# Swapping Side Chains in an Antibody Against a PemK/MazF Toxin

The target is a bacterial PemK/MazF family toxin of a type II toxin-antitoxin system.

Target sequence: MDKLNFGDIVLLKFPFTDTKTFKKRPALIINDLNDDDVIVCRITSKIYKTPFDVYIDNWEKSGLRLPSVIRVHKLATLEKDMVEIVMGKIHNSLKEKIRTIITKLTD

Starting antibody Fv, numbered sequentially along each chain: VH: EVQLVQSGAEVKKPGSSVKVSCKASGYTLTSYDTHWVRQAPGQGLEWIGEILEGLGVPKYNQKFKDRATLTVDKSTSTAYMELSSLRSEDTAVYYCAREPYEPGLNVMMVWGQGTLVTVSS VL: DIQMTQSPSSVSASVGDRVTITCKASQSVDDYLAWYQQKPGKSPKLLIYKTNSLQSGVPSRFSDSGSGTDFTLTISSLQPEDFATYFCQQFDNYPKTFGGGTKVEIK

Modelled complex:
Amino acid sequence: MDKLNFGDIVLLKFPFTDTKTFKKRPALIINDLNDDDVIVCRITSKIYKTPFDVYIDNWEKSGLRLPSVIRVHKLATLEKDMVEIVMGKIHNSLKEKIRTIITKLTD
Amino acid sequence: EVQLVQSGAEVKKPGSSVKVSCKASGYTLTSYDTHWVRQAPGQGLEWIGEILEGLGVPKYNQKFKDRATLTVDKSTSTAYMELSSLRSEDTAVYYCAREPYEPGLNVMMVWGQGTLVTVSS
Amino acid sequence: DIQMTQSPSSVSASVGDRVTITCKASQSVDDYLAWYQQKPGKSPKLLIYKTNSLQSGVPSRFSDSGSGTDFTLTISSLQPEDFATYFCQQFDNYPKTFGGGTKVEIK
């Protein structure tokens, strides 16, 4: 798989670390580390309203089946091989909101 | 339904500052982006900036970065826009607008009624 | 900054007429474009937010089309309450920018 870009919405081959949960999960690419790893954050159809959650208002265009939120504080490093396919990408203003939230996480 | 109520009209002299308030009514303590937009008489709309209410972090149109200050008071659900070093060309109606966030519903931008700021000597 | 060019600047029309307003972006904004209606002395009102976003309370005579750089707003049969100024706005990138407006006047 070629380089993944910040803002790409991807489908993961396996769920995040939970022993009894489900199928493949969407995630947002935060950074491609130019090695075998990527940094992602979770995307979920369970709508959370914390300051660190970003609603995807045009979810169908992004390749998602349901209204969803990006959980920016739920970061993970994964092997790039965990990415099955790029489903879509978020728009530029949403990228800027996410950058702001990530910066605030270091406060 | 969210309603935005802005402070009243102001008349200011060149070189002074103005602070416009925008109070939200409704039931939310969640993250909203409050936008500020102005409209000079007979002119179009100009985006000044936004503030992420949940984090208190502003983002400005570069044109206004040195003179505008956006803040929020979460305890009163009130956003503020302060514009300093006023000039006659700053005469405009200033609007606040929100992108209300509600799970499973349409996203809608709600506008305040506007605040006329007149800058004259 | 993305420049939004709206045309015409004004149009005179009669009740029942079809009115078309165009909006051109200086670079692609994908389909992240909104239309606002503003009546004299009033604040702007969000009219159309394309795809599965907002359609609540907007009469079916209003429609929009386009993506990339070229967009149109159509009023299929103009009603007395539709005499107003209409603005497009891109929300793909910062700063948010508006078209110059189109005033729809009674003939």

Every structure and every effect on binding described here comes from computation, not from experiment.

## Mutant 1

What happens with three heavy-chain swaps in CDR-H3: E to S at position 102, L to R at 105 and M to L at 108?

Prediction: A gain. None of the old residues holds a steady contact. Now heavy-chain R105 lies against target D57, a plausible charge match despite the positive target K97 nearby. Heavy-chain S102 grazes target Y55, L108 stays off the target, and the unchanged N106 gains a hydrogen bond to target H91. No single swap can take the credit, and all three enter the parent, the best design so far.

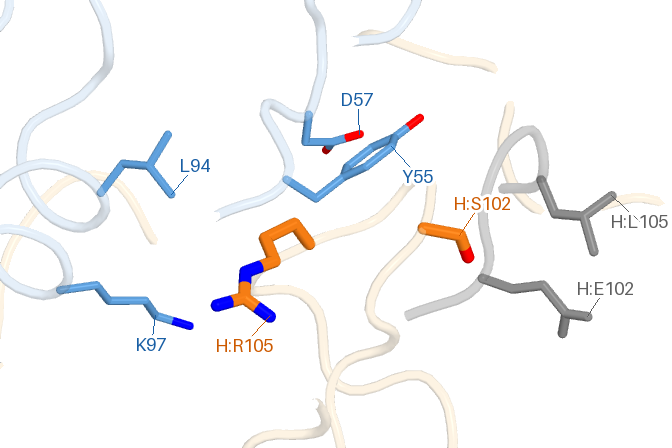
Heavy-chain L to R at 105 and E to S at 102 near target Y55, D57 and K97, with the old binder overlaid on the new pose, old side chains gray, new ones orange and target residues blue. These views use one predicted model apiece and draw its polar contacts as dashes; the text counts only contacts that most of the models share.

## Mutant 2

How does the parent take heavy-chain L to D at position 52 and S to D at 102, plus light-chain T to A at 51?

Prediction: A large loss, with no reliable binding geometry. In the parent, heavy-chain L52 rests on target T100 and light-chain T51 on target N58. Giving up that packing while adding carboxylates, which are costly to bury, may be responsible.

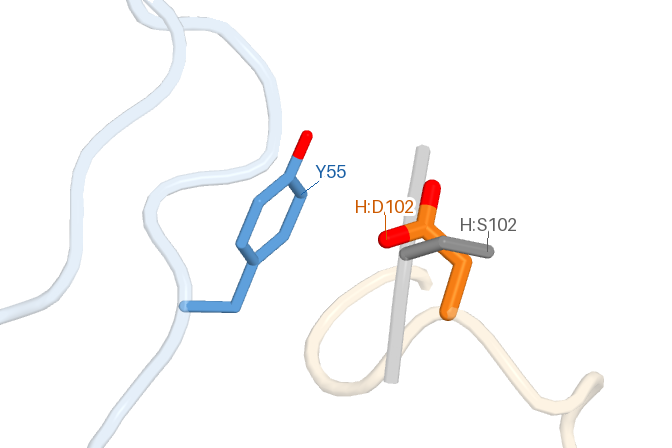
Heavy-chain S to D at 102 beside target Y55.

## Mutant 3

What about heavy-chain L to Y at position 55 alone?

Prediction: The loss is large, and the complex cannot be modelled with confidence. This CDR-H2 leucine nestles among target P51, F52, I101 and K104. A bulky, hydroxyl-tipped ring probably does not fit that mostly nonpolar patch, and leucine stays.

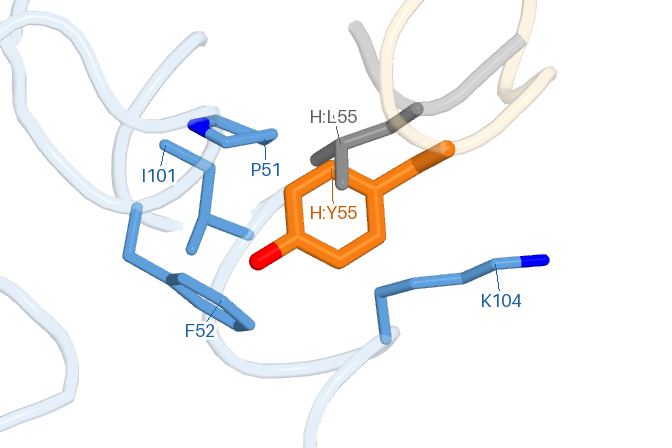
Heavy-chain L to Y at 55 among target P51, F52, I101 and K104.

## Mutant 4

Suppose heavy-chain G to K at position 104 and R to N at 105 join light-chain Y to H at 94. What follows?

Prediction: A large loss. In the parent, heavy-chain G104 brushes target D57, heavy-chain R105 lies against it, and light-chain Y94 covers target S93 and E96. The mutant's placement is too uncertain to show which disturbance matters.

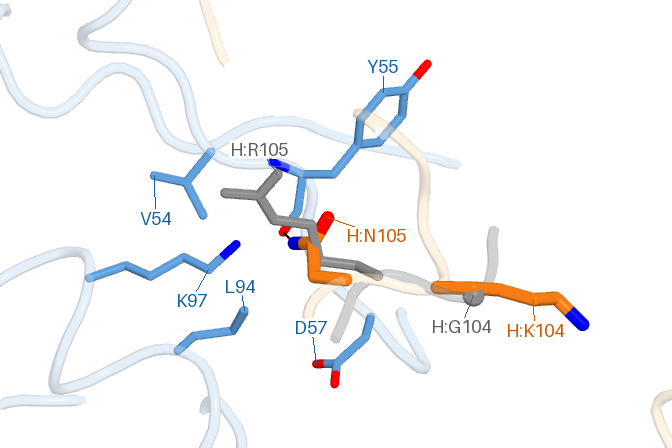
Heavy-chain R to N at 105 and G to K at 104 near target Y55, D57 and K97.

## Mutant 5

What does heavy-chain N to F at position 106 do?

Prediction: It brings a large gain. The asparagine hydrogen-bonds to target H91 and K97, whereas the phenylalanine settles among target D57, H91, S93, L94 and K97. Filling this space with a broad nonpolar ring appears to be worth more than those bonds. Light-chain N93 and K96 also gain hydrogen bonds to target S93. This mutant becomes the parent.

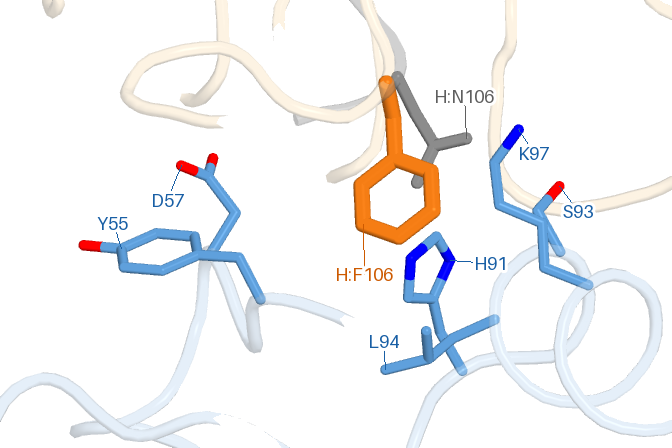
Heavy-chain N to F at 106 among target D57, H91, S93, L94 and K97.

## Mutant 6

Where do heavy-chain L to V at position 55, S to H at 102 and P to V at 103 lead?

Prediction: To a large loss, without a trustworthy pose. Valine may be too short to reach across target P51, F52, I101 and K104 as leucine does. The other swaps could equally disturb CDR-H3 near target Y55 and D57.

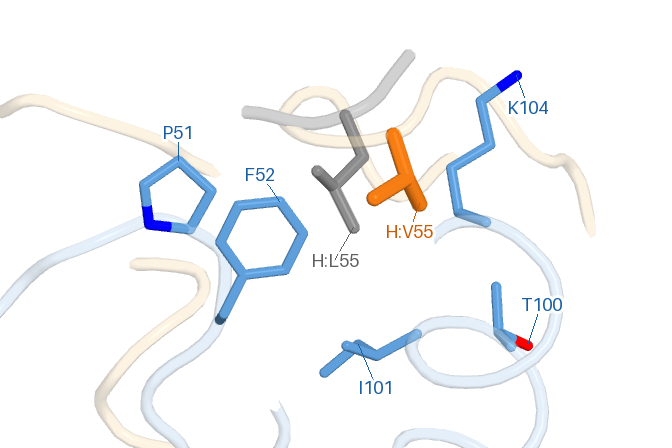
Heavy-chain L to V at 55 near target P51, F52, I101 and K104.

## Mutant 7

What comes of heavy-chain S to E at position 102 and G to L at 104, with light-chain S to N at 53?

Prediction: Little change. Heavy-chain E102 keeps the contact with target Y55 and adds a salt bridge to target K49. At target D57, heavy-chain L104 trades a backbone hydrogen bond for packing, while heavy-chain F106 loses touch. Light-chain position 53 stays off the target. These effects may cancel, and the parent stands.

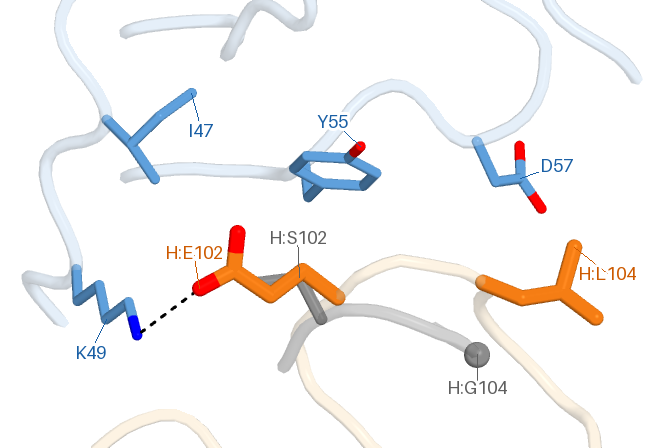
Heavy-chain S to E at 102 and G to L at 104 near target K49, Y55 and D57.

## Mutant 8

How does heavy-chain Y to H at position 101 fare?

Prediction: About level with the parent, which is kept. The tyrosine hydrogen-bonds to the backbone of target Y48 and contacts target K49, D53, Y55 and V69, while histidine only skims Y55. Heavy-chain P103 gains packing there, but the contacts do not really explain why so little changes.

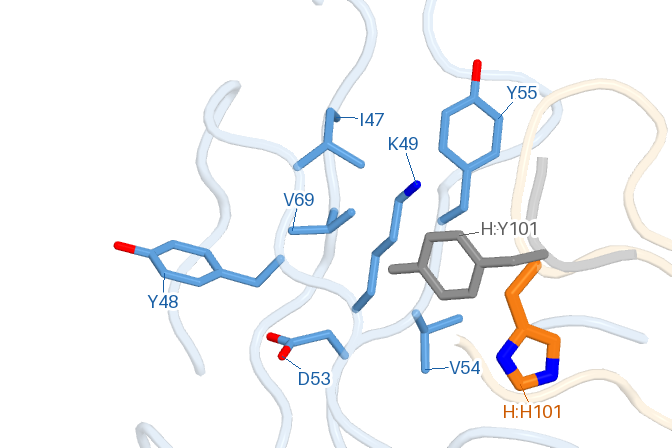
Heavy-chain Y to H at 101 near target Y48, K49, D53, Y55 and V69.

## Mutant 9

And heavy-chain G to N at position 104?

Prediction: A gain. The glycine's backbone hydrogen bond to target D57 disappears, and asparagine makes no lasting contact of its own, although heavy-chain P103 now leans on target Y55. The benefit may be indirect, through the shape of the loop. Heavy-chain N104 is carried forward.

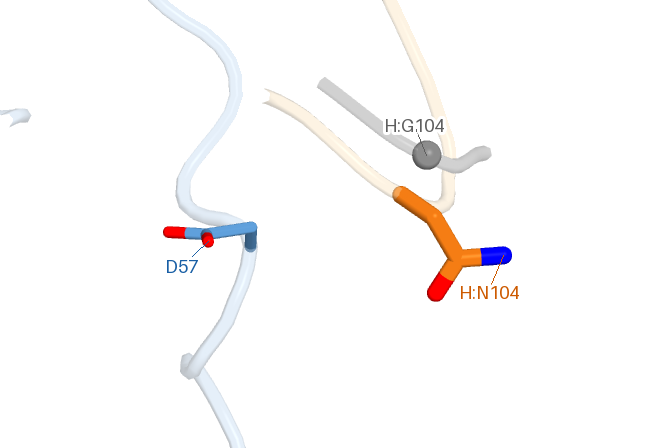
Heavy-chain G to N at 104 beside target D57.

## Mutant 10

What is the effect of heavy-chain R to F at position 105?

Prediction: A large loss results. Arginine lies along target Y55 and D57, whereas phenylalanine touches target V54 and Y55 and leaves D57. The salt bridge from heavy-chain E50 to target K97 also goes. A positive group beside the aspartate seems more useful here than a nonpolar ring.

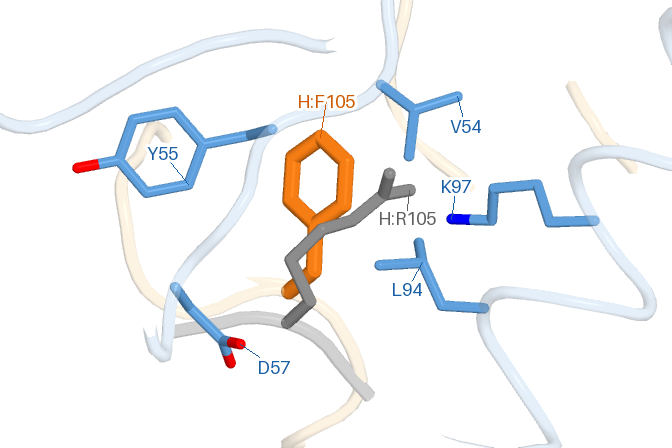
Heavy-chain R to F at 105 near target V54, Y55, D57 and K97.

## Mutant 11

What if the swap is heavy-chain F to M at position 106?

Prediction: The mutant takes a large loss. Methionine still reaches target H91, S93, L94 and K97, but misses target D57. Being nonpolar is apparently not enough, and a flat, rigid ring probably fills this site better than a flexible chain.

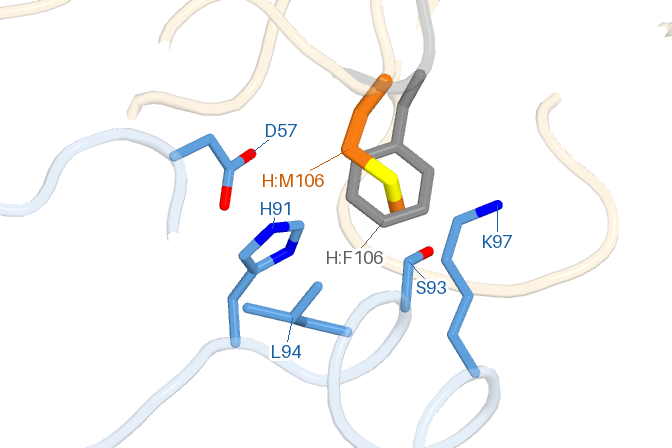
Heavy-chain F to M at 106 among target D57, H91, S93, L94 and K97.

## Mutant 12

Over in CDR-H1, what does heavy-chain Y to R at position 32 bring?

Prediction: A large loss. Tyrosine only grazes target K49, and arginine finds no stable partner. Elsewhere, heavy-chain Y101 lets go of target D53, and heavy-chain E50 loses its salt bridge to target K97. The tyrosine may therefore support the neighboring loops.

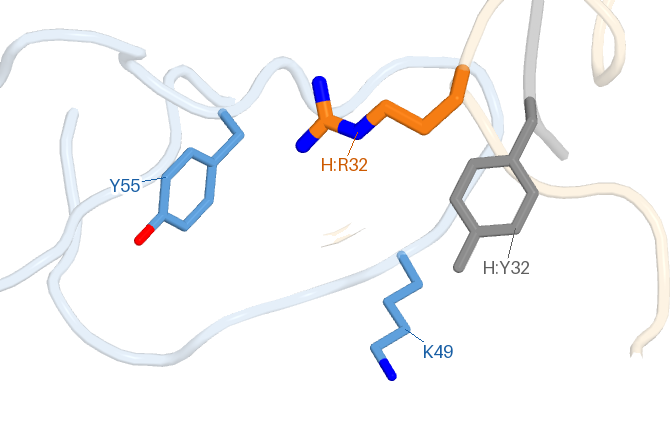
Heavy-chain Y to R at 32 near target K49 and Y55.

## Mutant 13

How does heavy-chain L to I at position 55 compare with the parent?

Prediction: Essentially unchanged. Isoleucine keeps the contacts with target P51, F52, I101 and K104 and adds target T100. Set beside the tyrosine result, this suggests a patch suited to aliphatic side chains of leucine's size. The parent keeps leucine.

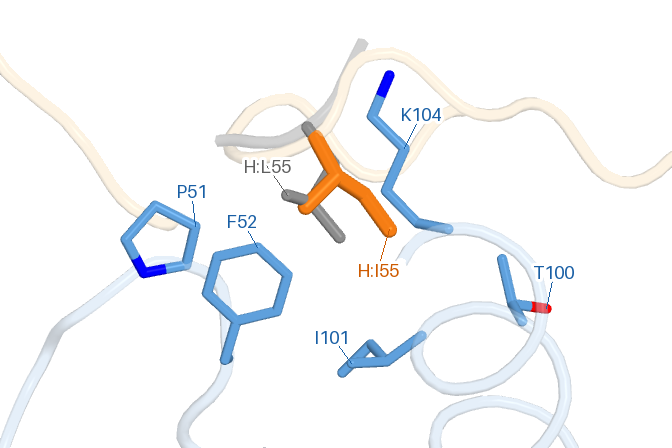
Heavy-chain L to I at 55 among target P51, F52, T100, I101 and K104.

## Mutant 14

In CDR-L3, what follows from light-chain D to N at position 92?

Prediction: Neither gain nor loss, so aspartate remains. A hydrogen bond to target N92 goes, but the bonds from this residue's backbone to target S93 persist. Those need no side-chain charge, which probably explains the tolerance.

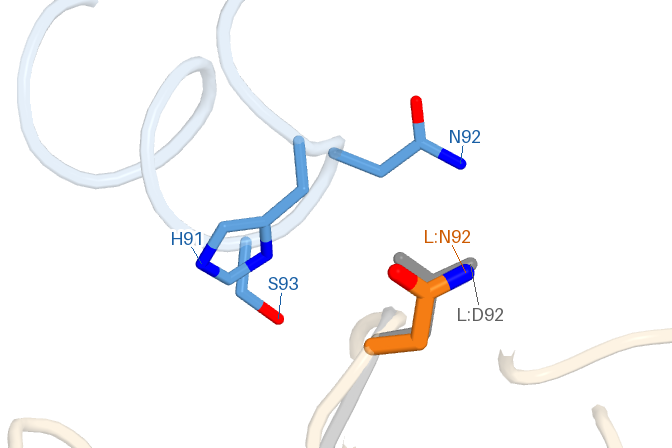
Light-chain D to N at 92 beside target H91, N92 and S93.

## Mutant 15

What would you expect from heavy-chain P to W at position 103?

Prediction: A large loss. Proline rests on target Y55, and tryptophan additionally reaches target I47, P67, S68 and V69. However, heavy-chain Y101 loses its hydrogen bond to target Y48 and its packing against target K49 and D53. The big ring may displace this neighbor, or the loop may need proline's stiffness.

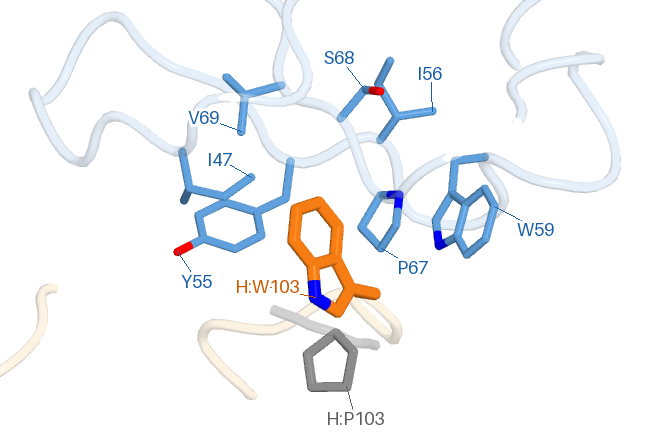
Heavy-chain P to W at 103 near target I47, Y55, P67, S68 and V69.

## Mutant 16

How do heavy-chain P to F at position 103 and R to L at 105 combine with light-chain F to Y at 91?

Prediction: Together they give a large loss. Both heavy-chain positions lose their hold on target Y55, and the leucine scarcely reaches target D57. Light-chain Y91 keeps the backbone hydrogen bond to target S93, so suspicion falls on the heavy-chain swaps, though neither is isolated.

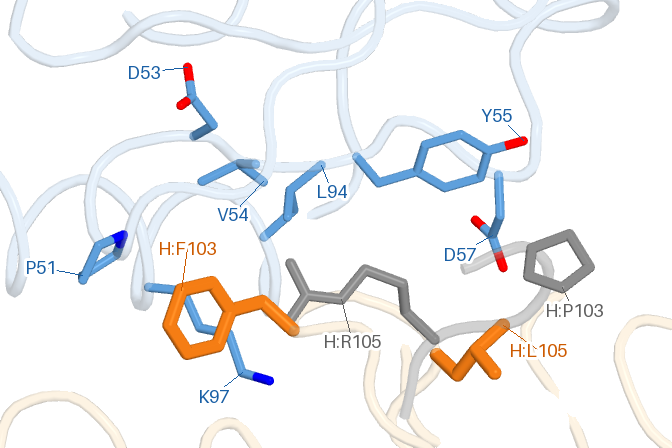
Heavy-chain R to L at 105 and P to F at 103 near target D53, Y55 and D57.

## Mutant 17

What about heavy-chain Y to I at position 101 and R to F at 105, alongside light-chain Y to D at 32?

Prediction: The loss is large, and no dependable pose emerges. Heavy-chain F105 is already unfavorable alone. Removing heavy-chain Y101 from the surface around target Y55, and light-chain Y32 from target N58 and H91, may add to the cost.

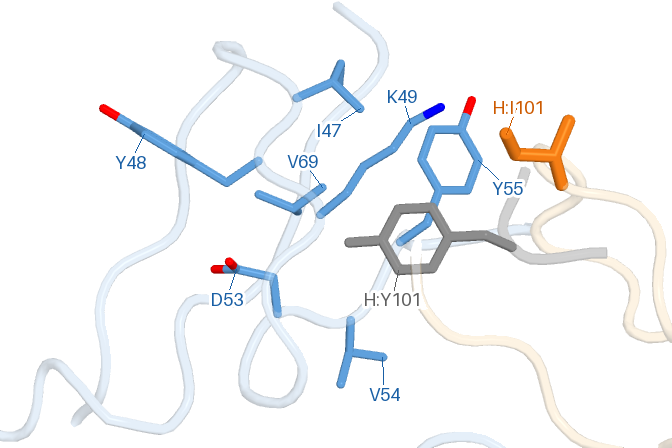
Heavy-chain Y to I at 101 near target Y48, K49, D53 and Y55, with the mutant overlaid on the parent's pose.

## Mutant 18

What does heavy-chain S to D at position 102 do by itself?

Prediction: It causes a large loss. Both residues touch target Y55, and light-chain Y32 loses its packing against target N58, which hardly explains so large an effect. Charge alone seems an unlikely cause, since glutamate is tolerated in mutant 7. Perhaps the shorter aspartate cannot reach target K49 to offset its charge.

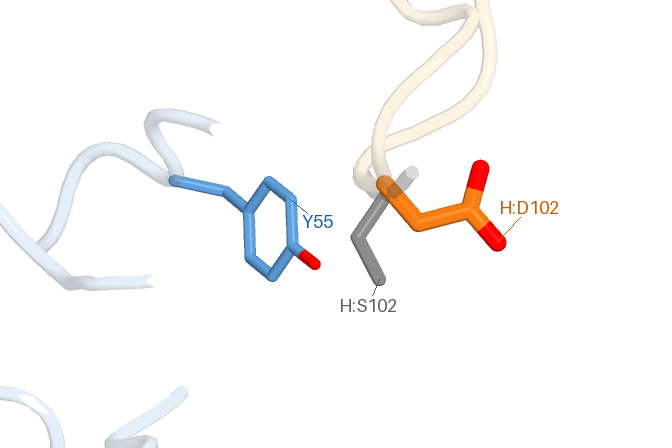
Heavy-chain S to D at 102 beside target Y55.

## What the target wants from a binder

The best design is mutant 9, a large predicted gain over the start. It carries heavy-chain S102, N104, R105, F106 and L108, all in CDR-H3.

Final sequence: VH: EVQLVQSGAEVKKPGSSVKVSCKASGYTLTSYDTHWVRQAPGQGLEWIGEILEGLGVPKYNQKFKDRATLTVDKSTSTAYMELSSLRSEDTAVYYCAREPYSPNRFVLMVWGQGTLVTVSS VL: DIQMTQSPSSVSASVGDRVTITCKASQSVDDYLAWYQQKPGKSPKLLIYKTNSLQSGVPSRFSDSGSGTDFTLTISSLQPEDFATYFCQQFDNYPKTFGGGTKVEIK

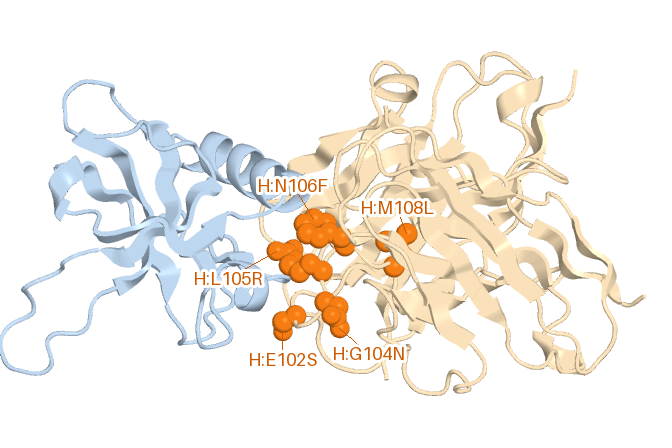
The whole final complex, with the target pale blue, the binder pale orange and side chains that differ from the start as orange spheres.

On the heavy chain, the predictions favor phenylalanine at 106 against target H91, L94 and K97, arginine at 105 beside target D57, and leucine or isoleucine at 55 on the patch around target F52. They prefer asparagine to glycine at heavy-chain 104, and accept tyrosine or histidine at heavy-chain 101.

The modelled interface also rests on salt bridges that no swap tests directly: heavy-chain D33, E50 and E99 with target K97, heavy-chain K59 with target E96, and light-chain D30 and D31 with target K61. The backbone of light-chain residues 91 to 93 holds target S93.

The heavy-chain residues to avoid, by these predictions, are R32, Y55, D102, W103, F105 and M106. Extra contact is expected to help only where it fits without unsettling the rest of the loop.